# Shaping an antibody against a molybdopterin synthase subunit

The starting design is an antibody Fv, a pair of heavy and light variable domains, set against the molybdopterin synthase sulfur carrier subunit from Pseudomonadota. All structures and outcomes here are computed predictions, and none has been tested by experiment.

Target: MNITVRYFASIREAMGTSSESLTTMATTVGALREELMARSEAAANALAHGKAVRMALNQEMCQGDAALKAGDEVAFFPPVTGG

Starting design: VH: QVQLQESGPGLVKPSQTLSLTCSFSGFKGSPGLDVIGWIRQPSGKGLEWLAHILLDDEKTYNPSLKSRLTISKDTSKNQVSLKITSVTAADTAVYFCAHMDAETRIFDYWGQGTLVTVSS VL: DIQMTQSTSSLSASVGDRVTITCRASQSIFDELNWYQQKPGKAVKLLIYYADELESGVPSRFSGSGSGTDYTLTISSLQQEDFATYFCQQDRSLPFTFGQGTKLEIK

The predicted pose of the binder on its target:
């Protein structure tokens, strides 16, 4: 399926782009995150499960089990609440 | 269309608590992504970020002021409030509320501001 | 805390001039820099985000540039309605911090 991914703040910096279109076999946002982590060391570090990474699906906050459909937009961003 | 309007006391005496209210409307309706922040501007000076609150109730404070600040929301009234305790003349400023998108961290819509003077 | 410095507090120019306003961060902010316009009696307006991205509805005569610690707002042909104070702001880290502003006065 074809989807759009957007990256914000420090994740945008680590990924080297603010957005990309991609074809994926992932059926959930969590599976997509794993696919992206496997692409490079920078992506693995930025999206690591030990990091406070927030996810949104079509501009709504979601968890990794959220289902993907063709044409969806997924966002990865750090929390605005910081220490 | 997004709208924000600040409401405040105008004049507050030293050592009292300053209470401010932000009334808002027209947000996109993504409650985990909508943030209201408070920023102040002393006369002829720069802007200082004070605090912000996600409309799902996560709160963040400027560490330099954290002990005196309380931010809260009343979603039934579409209002966010800020309290500043133990005010001094240094707290005299125009106070703004502004909307921020949690993804972008950008203050994209601001109120007109309300002046608060701390004077005996 | 990241300090934001606008070295010019006031600038005079004529309608039609190219105007440049500068902003310096005390450390690298990786293009996480926004520009705002403040007019007397009006709400603050976002102009530029991520250093060089133009906000929807903002005239194309406004542009942003820079990287690292040094950033610039440019107005390519100044208009009468551009009389205002301009602020930069970093959203790289908390606390979010602003420059002290540059007041643009039109002759």

Residues are numbered sequentially along each chain, without an antibody numbering scheme.

The heavy chain covers a largely hydrophobic surface. Its Leu33, Glu103 and Thr104 gather around target Phe8 and Phe77, while its His52, Leu54, Glu58, Met100 and Arg105 line the target's tail from Pro79 to Thr81. The light chain meets a short, charged helix, with its Tyr50 against target Arg12 and its Phe30 and Arg92 at target Glu13.

## The tail and the aromatic patch

Round 1. What does heavy-chain Leu54Trp do in CDR-H2?

Result: The swap is predicted to be harmful. Leucine rests against target Val80, whereas the tryptophan variant cannot be placed reliably. The double ring may be too bulky here, and leucine stays.

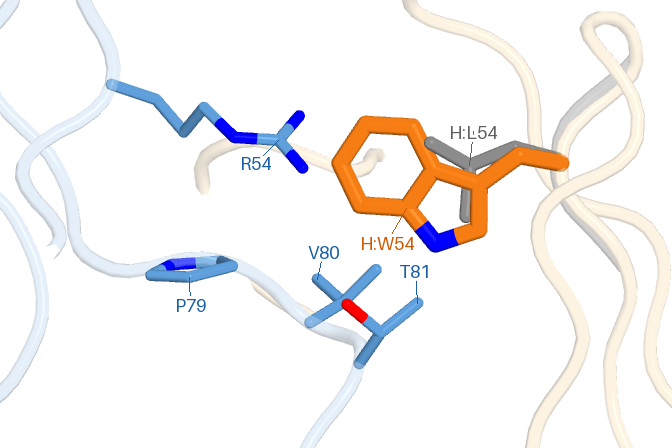
Heavy-chain Leu54Trp is overlaid on the earlier pose near target Val80 and Thr81, with the old side chain gray, the new one orange and target residues blue. Dashes in these pictures mark polar contacts in a single prediction; a bond that most other predictions lack is treated as absent in the text.

Round 2. How does heavy-chain Glu103Met fare in CDR-H3?

Result: Predicted to be beneficial, it gives the best design so far. Both side chains lie against target Phe8 and Phe77, but flexible, nonpolar methionine probably suits those rings better than a charged carboxylate. Contacts also appear along the tail: heavy-chain Glu58 hydrogen bonds to target Thr81, heavy-chain Arg105 bonds to the backbone of target Gly82, and light-chain Leu94 meets target Thr81.

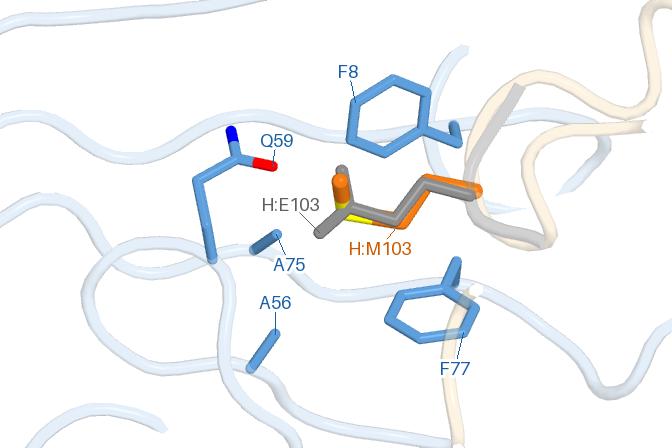
Heavy-chain Glu103Met is shown with target Phe8 and Phe77.

## The light chain and the helix

Round 3. Does light-chain Phe30Tyr, in CDR-L1, make a difference?

Result: It is predicted to be neutral, so phenylalanine remains. Either ring leans on target Glu13, and the added hydroxyl makes no new hydrogen bond to the target.

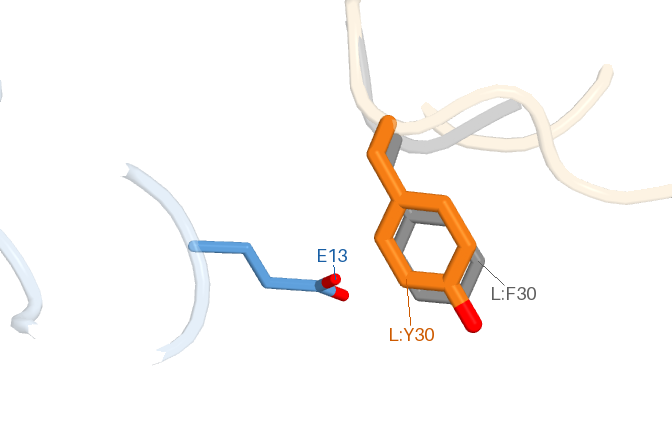
Light-chain Phe30Tyr appears beside target Glu13.

Round 4. What about light-chain Tyr50Arg in CDR-L2?

Result: This swap is predicted to be harmless, but brings no gain and is not kept. Tyrosine lies along target Arg12 and, in the best design so far, hydrogen bonds to it. Arginine keeps the packing, loses the bond and brings two positive charges together. The contacts do not explain why that is tolerated.

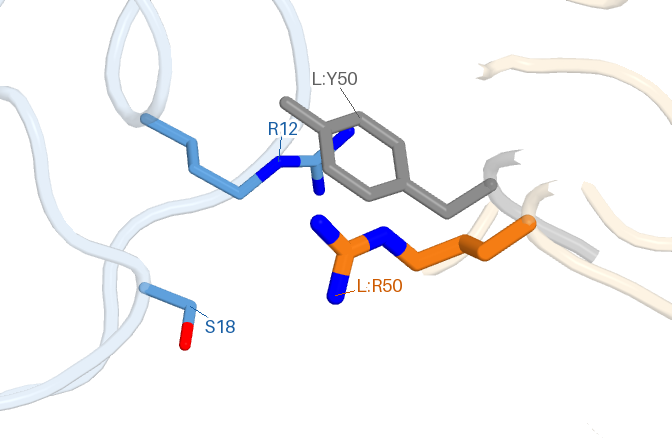
Light-chain Tyr50Arg is drawn with target Arg12 and Ser18.

## Around the target's Val80

Round 5. What happens with heavy-chain Ala102Trp in CDR-H3?

Result: The change is predicted to be strongly deleterious and is dropped. Alanine only grazes target Phe77, Pro78 and Val80, and with tryptophan no dependable arrangement of the complex emerges. Light contact need not mean there is room to spare.

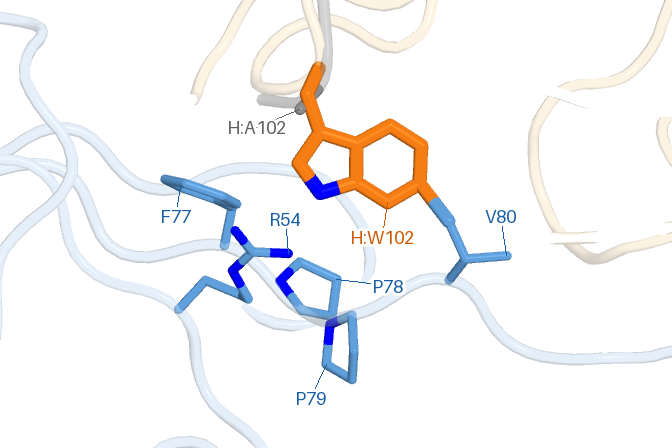
Heavy-chain Ala102Trp is shown near target Phe77, Pro78 and Val80.

Round 6. How do heavy-chain Met100Leu in CDR-H3 and light-chain Phe30His perform together?

Result: The pair is predicted to be helpful, and both swaps carry forward. Histidine stays against target Glu13 and adds a hydrogen bond to it. Leucine makes less contact with target Val80 than methionine did, and heavy-chain Arg105 loses its bond to target Gly82. The histidine bond is a plausible source of the gain, but neither swap is tested alone.

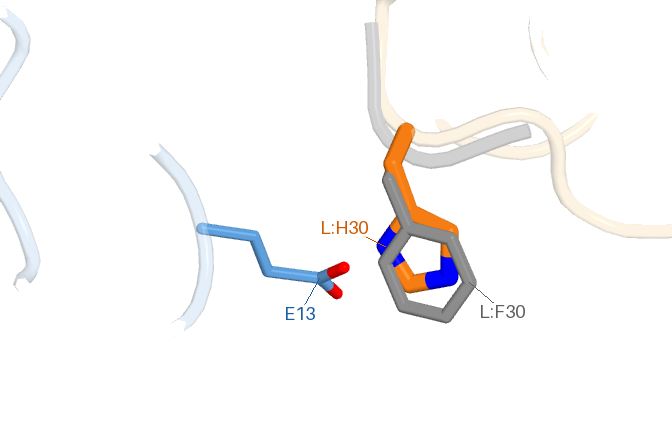
Light-chain Phe30His appears with target Glu13.

Round 7. What comes of heavy-chain Thr60Ala in CDR-H2?

Result: Alanine is predicted to be beneficial and joins the best design so far. Threonine only brushes target Val80 and Thr81, while alanine settles against Thr81. Trimming the branched side chain may let the tail sit closer.

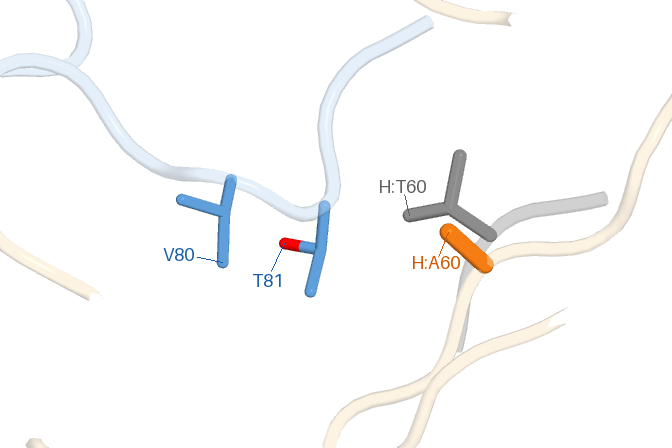
Heavy-chain Thr60Ala is drawn beside target Val80 and Thr81.

Round 8. How does the design respond to heavy-chain Ala102Phe?

Result: This is predicted to be very harmful, and alanine stays. Its glancing contacts with target Phe77, Pro78 and Val80 give way to a complex that cannot be modelled with confidence. Even a single ring seems too large.

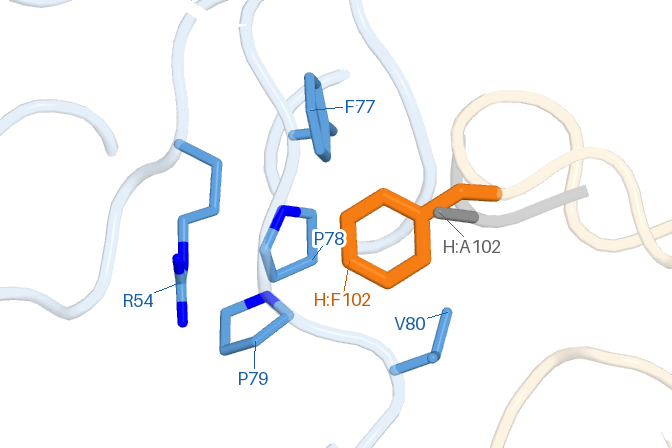
Heavy-chain Ala102Phe is shown with target Phe77, Pro78 and Val80.

Round 9. What if heavy-chain Ala102Tyr and Arg105Leu come together in CDR-H3?

Result: The combination is predicted to be severely deleterious, and neither swap is kept. Beforehand, the arginine hydrogen bonds to the backbone of target Pro79 and touches target Val80. Afterwards, the binding geometry is uncertain. Another ring in place of the small alanine could be enough to explain this, so the cost of losing arginine is unknown.

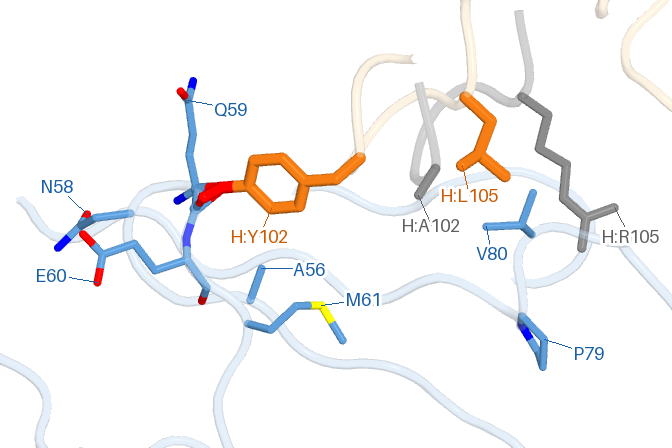
Heavy-chain Ala102Tyr and Arg105Leu appear with target Gln59, Met61, Pro79 and Val80.

Round 10. Does heavy-chain His52Met in CDR-H2 change the picture?

Result: The effect is predicted to be neutral, leaving histidine in place. Histidine touches target Val80 and hydrogen bonds to its backbone. Methionine gives up the bond but lies along both Val80 and Thr81, perhaps an even trade.

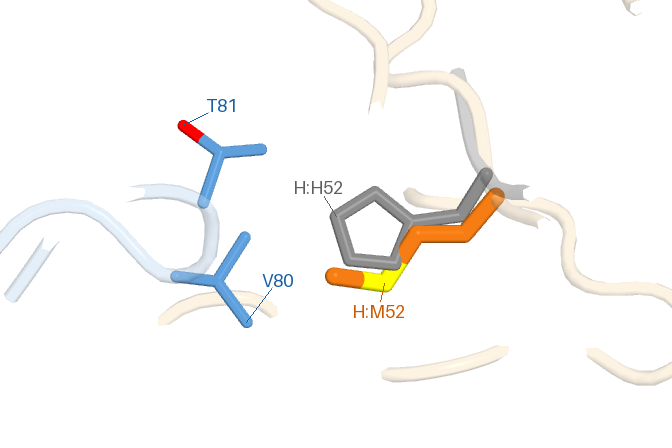
Heavy-chain His52Met is drawn with target Val80 and Thr81.

## Target Ala9, the tail's tip and the strands

Round 11. What is the effect of light-chain Glu32Leu in CDR-L1?

Result: Leucine is predicted to be harmful and is set aside. It touches target Ala9 just as glutamate does, and heavy-chain Arg105 gains a contact with that alanine too. The contacts do not account for the setback, though the site may prefer a polar side chain.

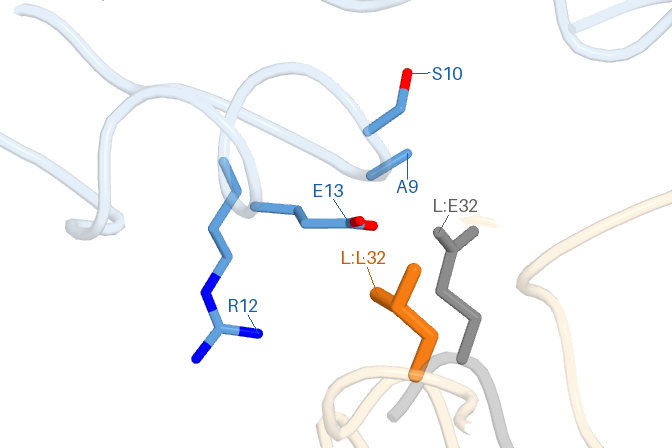
Light-chain Glu32Leu is shown near target Ala9, Ser10, Arg12 and Glu13.

Round 12. How does light-chain Leu94Tyr do in CDR-L3?

Result: Predicted to be deleterious, the swap is not adopted. Leucine rests on target Thr81, while tyrosine reaches target Val80, Gly82 and Gly83 and hydrogen bonds to the Val80 backbone. Meanwhile, heavy-chain His52 loses its packing against Val80, and heavy-chain Glu58 its bond to Thr81. Those losses may outweigh what the tyrosine adds.

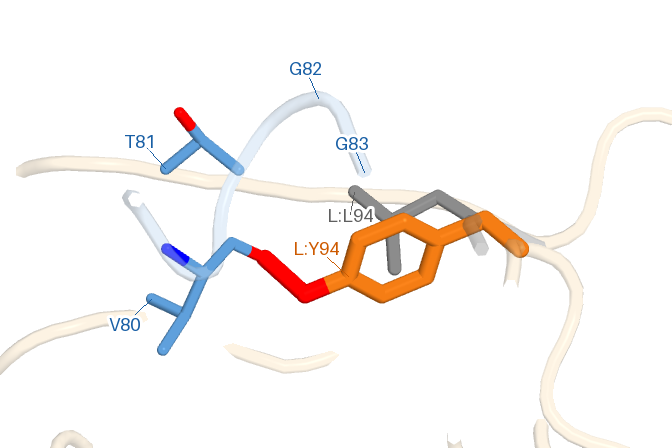
Light-chain Leu94Tyr appears alongside target Val80 through Gly83.

Round 13. What does heavy-chain Met103Phe bring?

Result: It is predicted to be highly harmful, so methionine stays. Phenylalanine keeps the contacts with target Phe8 and Phe77 and adds target Ala56 and Ala75, all on strands. Touching more residues is no guarantee of a better fit: a rigid ring may crowd a surface to which methionine can adapt.

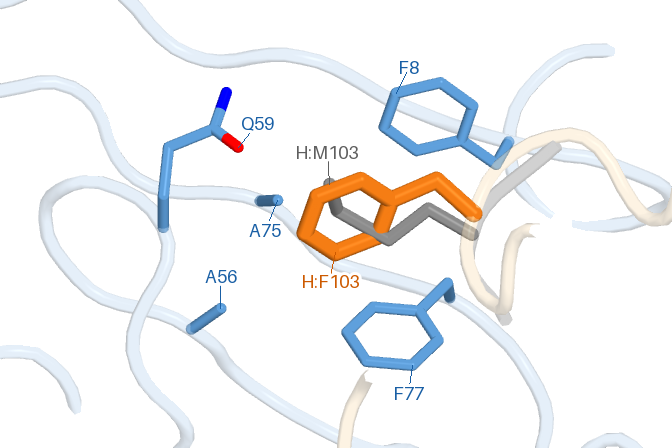
Heavy-chain Met103Phe is drawn among target Phe8, Ala56, Ala75 and Phe77.

Round 14. Where does light-chain Glu32Gln lead?

Result: Glutamine is predicted to be helpful and becomes part of the best design so far. The contact with target Ala9 is unchanged. Taken with the leucine result, this suggests that the site favors polarity without negative charge, possibly because target Glu13 is nearby.

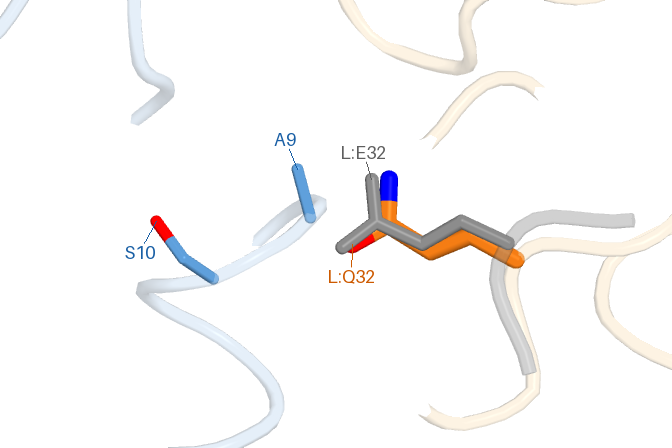
Light-chain Glu32Gln is shown with target Ala9 and Ser10.

Round 15. What follows from pairing heavy-chain Asp101Asn in CDR-H3 with light-chain Gln32Leu?

Result: Together they are predicted to be strongly deleterious, and both are discarded. Aspartate has no consistent target contact, asparagine just skims target Gln59, and leucine keeps glutamine's contact with target Ala9.

The heavy chain seems to shift. Its Pro31 meets target Glu60 and forms a backbone hydrogen bond with target Met61, its Leu33 reaches target Ala56, and its Ala60 leaves target Thr81. Leucine was already unfavorable here in round 11, but each swap's share is unresolved.

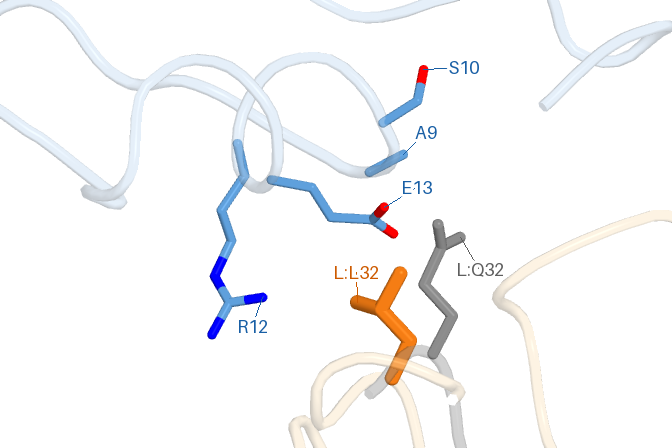
Light-chain Gln32Leu appears near target Ala9, Ser10, Arg12 and Glu13.

## The first and second heavy-chain loops

Round 16. How does heavy-chain His52Met fare now that light-chain Gln32 is present?

Result: Once more it is predicted to be neutral, and histidine is retained. Methionine again exchanges the backbone hydrogen bond at target Val80 for contact with target Thr81, and this time heavy-chain Arg105 also gains contact with Val80. Either way of holding the tail seems acceptable.

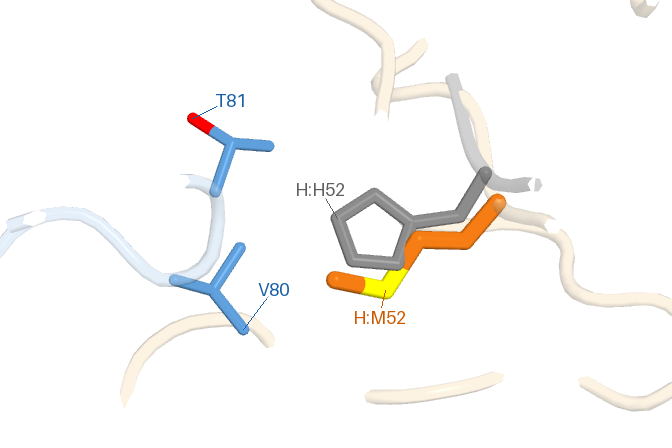
Heavy-chain His52Met is shown beside target Val80 and Thr81.

Round 17. What do heavy-chain Leu33Asn in CDR-H1 and Lys59Thr in CDR-H2 do as a pair?

Result: They are predicted to be very harmful and are not carried forward. Leucine spans target Gln59, Met61 and Phe77, of which asparagine keeps only Met61. Lysine and threonine both make marginal contact with target Thr81, and heavy-chain Ala60 loses its hold there. Lost hydrophobic packing from the leucine is a likely cause, although the swaps are not separated.

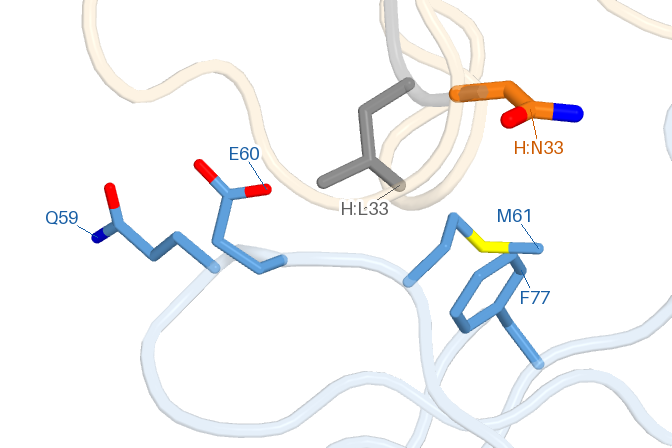
Heavy-chain Leu33Asn is drawn with target Gln59, Glu60, Met61 and Phe77.

## The whole interface

The best design overall comes from round 14 and is predicted to be far better than the start, with a confidently modelled interface. It carries heavy-chain Thr60Ala, Met100Leu and Glu103Met, plus light-chain Phe30His and Glu32Gln.

Final design: VH: QVQLQESGPGLVKPSQTLSLTCSFSGFKGSPGLDVIGWIRQPSGKGLEWLAHILLDDEKAYNPSLKSRLTISKDTSKNQVSLKITSVTAADTAVYFCAHLDAMTRIFDYWGQGTLVTVSS VL: DIQMTQSTSSLSASVGDRVTITCRASQSIHDQLNWYQQKPGKAVKLLIYYADELESGVPSRFSGSGSGTDYTLTISSLQQEDFATYFCQQDRSLPFTFGQGTKLEIK

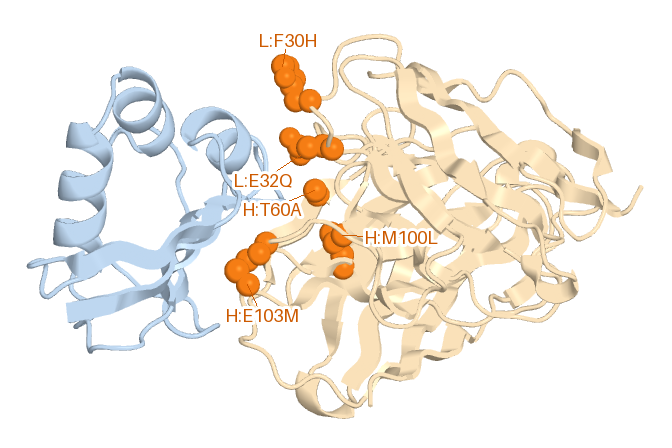
The final complex shows the target in pale blue and the binder in pale orange, with side chains that differ from the start as orange spheres.

At target Phe8 and Phe77, the predictions favor nonpolar, nonaromatic side chains, namely heavy-chain Met103 and probably Leu33, with Thr104 alongside. Along the tail, they favor modest bulk at heavy-chain Leu54 and light-chain Leu94, and small residues at heavy-chain Ala60 and Ala102. Heavy-chain His52, Glu58 and Arg105 supply hydrogen bonds there, though methionine serves about as well as the histidine.

Around the helix, the favored surface is polar. Light-chain His30 and Arg92 face target Glu13, light-chain Tyr50 meets target Arg12 from a more tolerant position, and uncharged light-chain Gln32 sits by target Ala9.

The predictions disfavor leucine at light-chain position 32, tyrosine at light-chain 94 and tryptophan at heavy-chain 54. Above all, they argue against aromatic rings at heavy-chain 102 and phenylalanine at heavy-chain 103, however inviting the target's hydrophobic surface looks.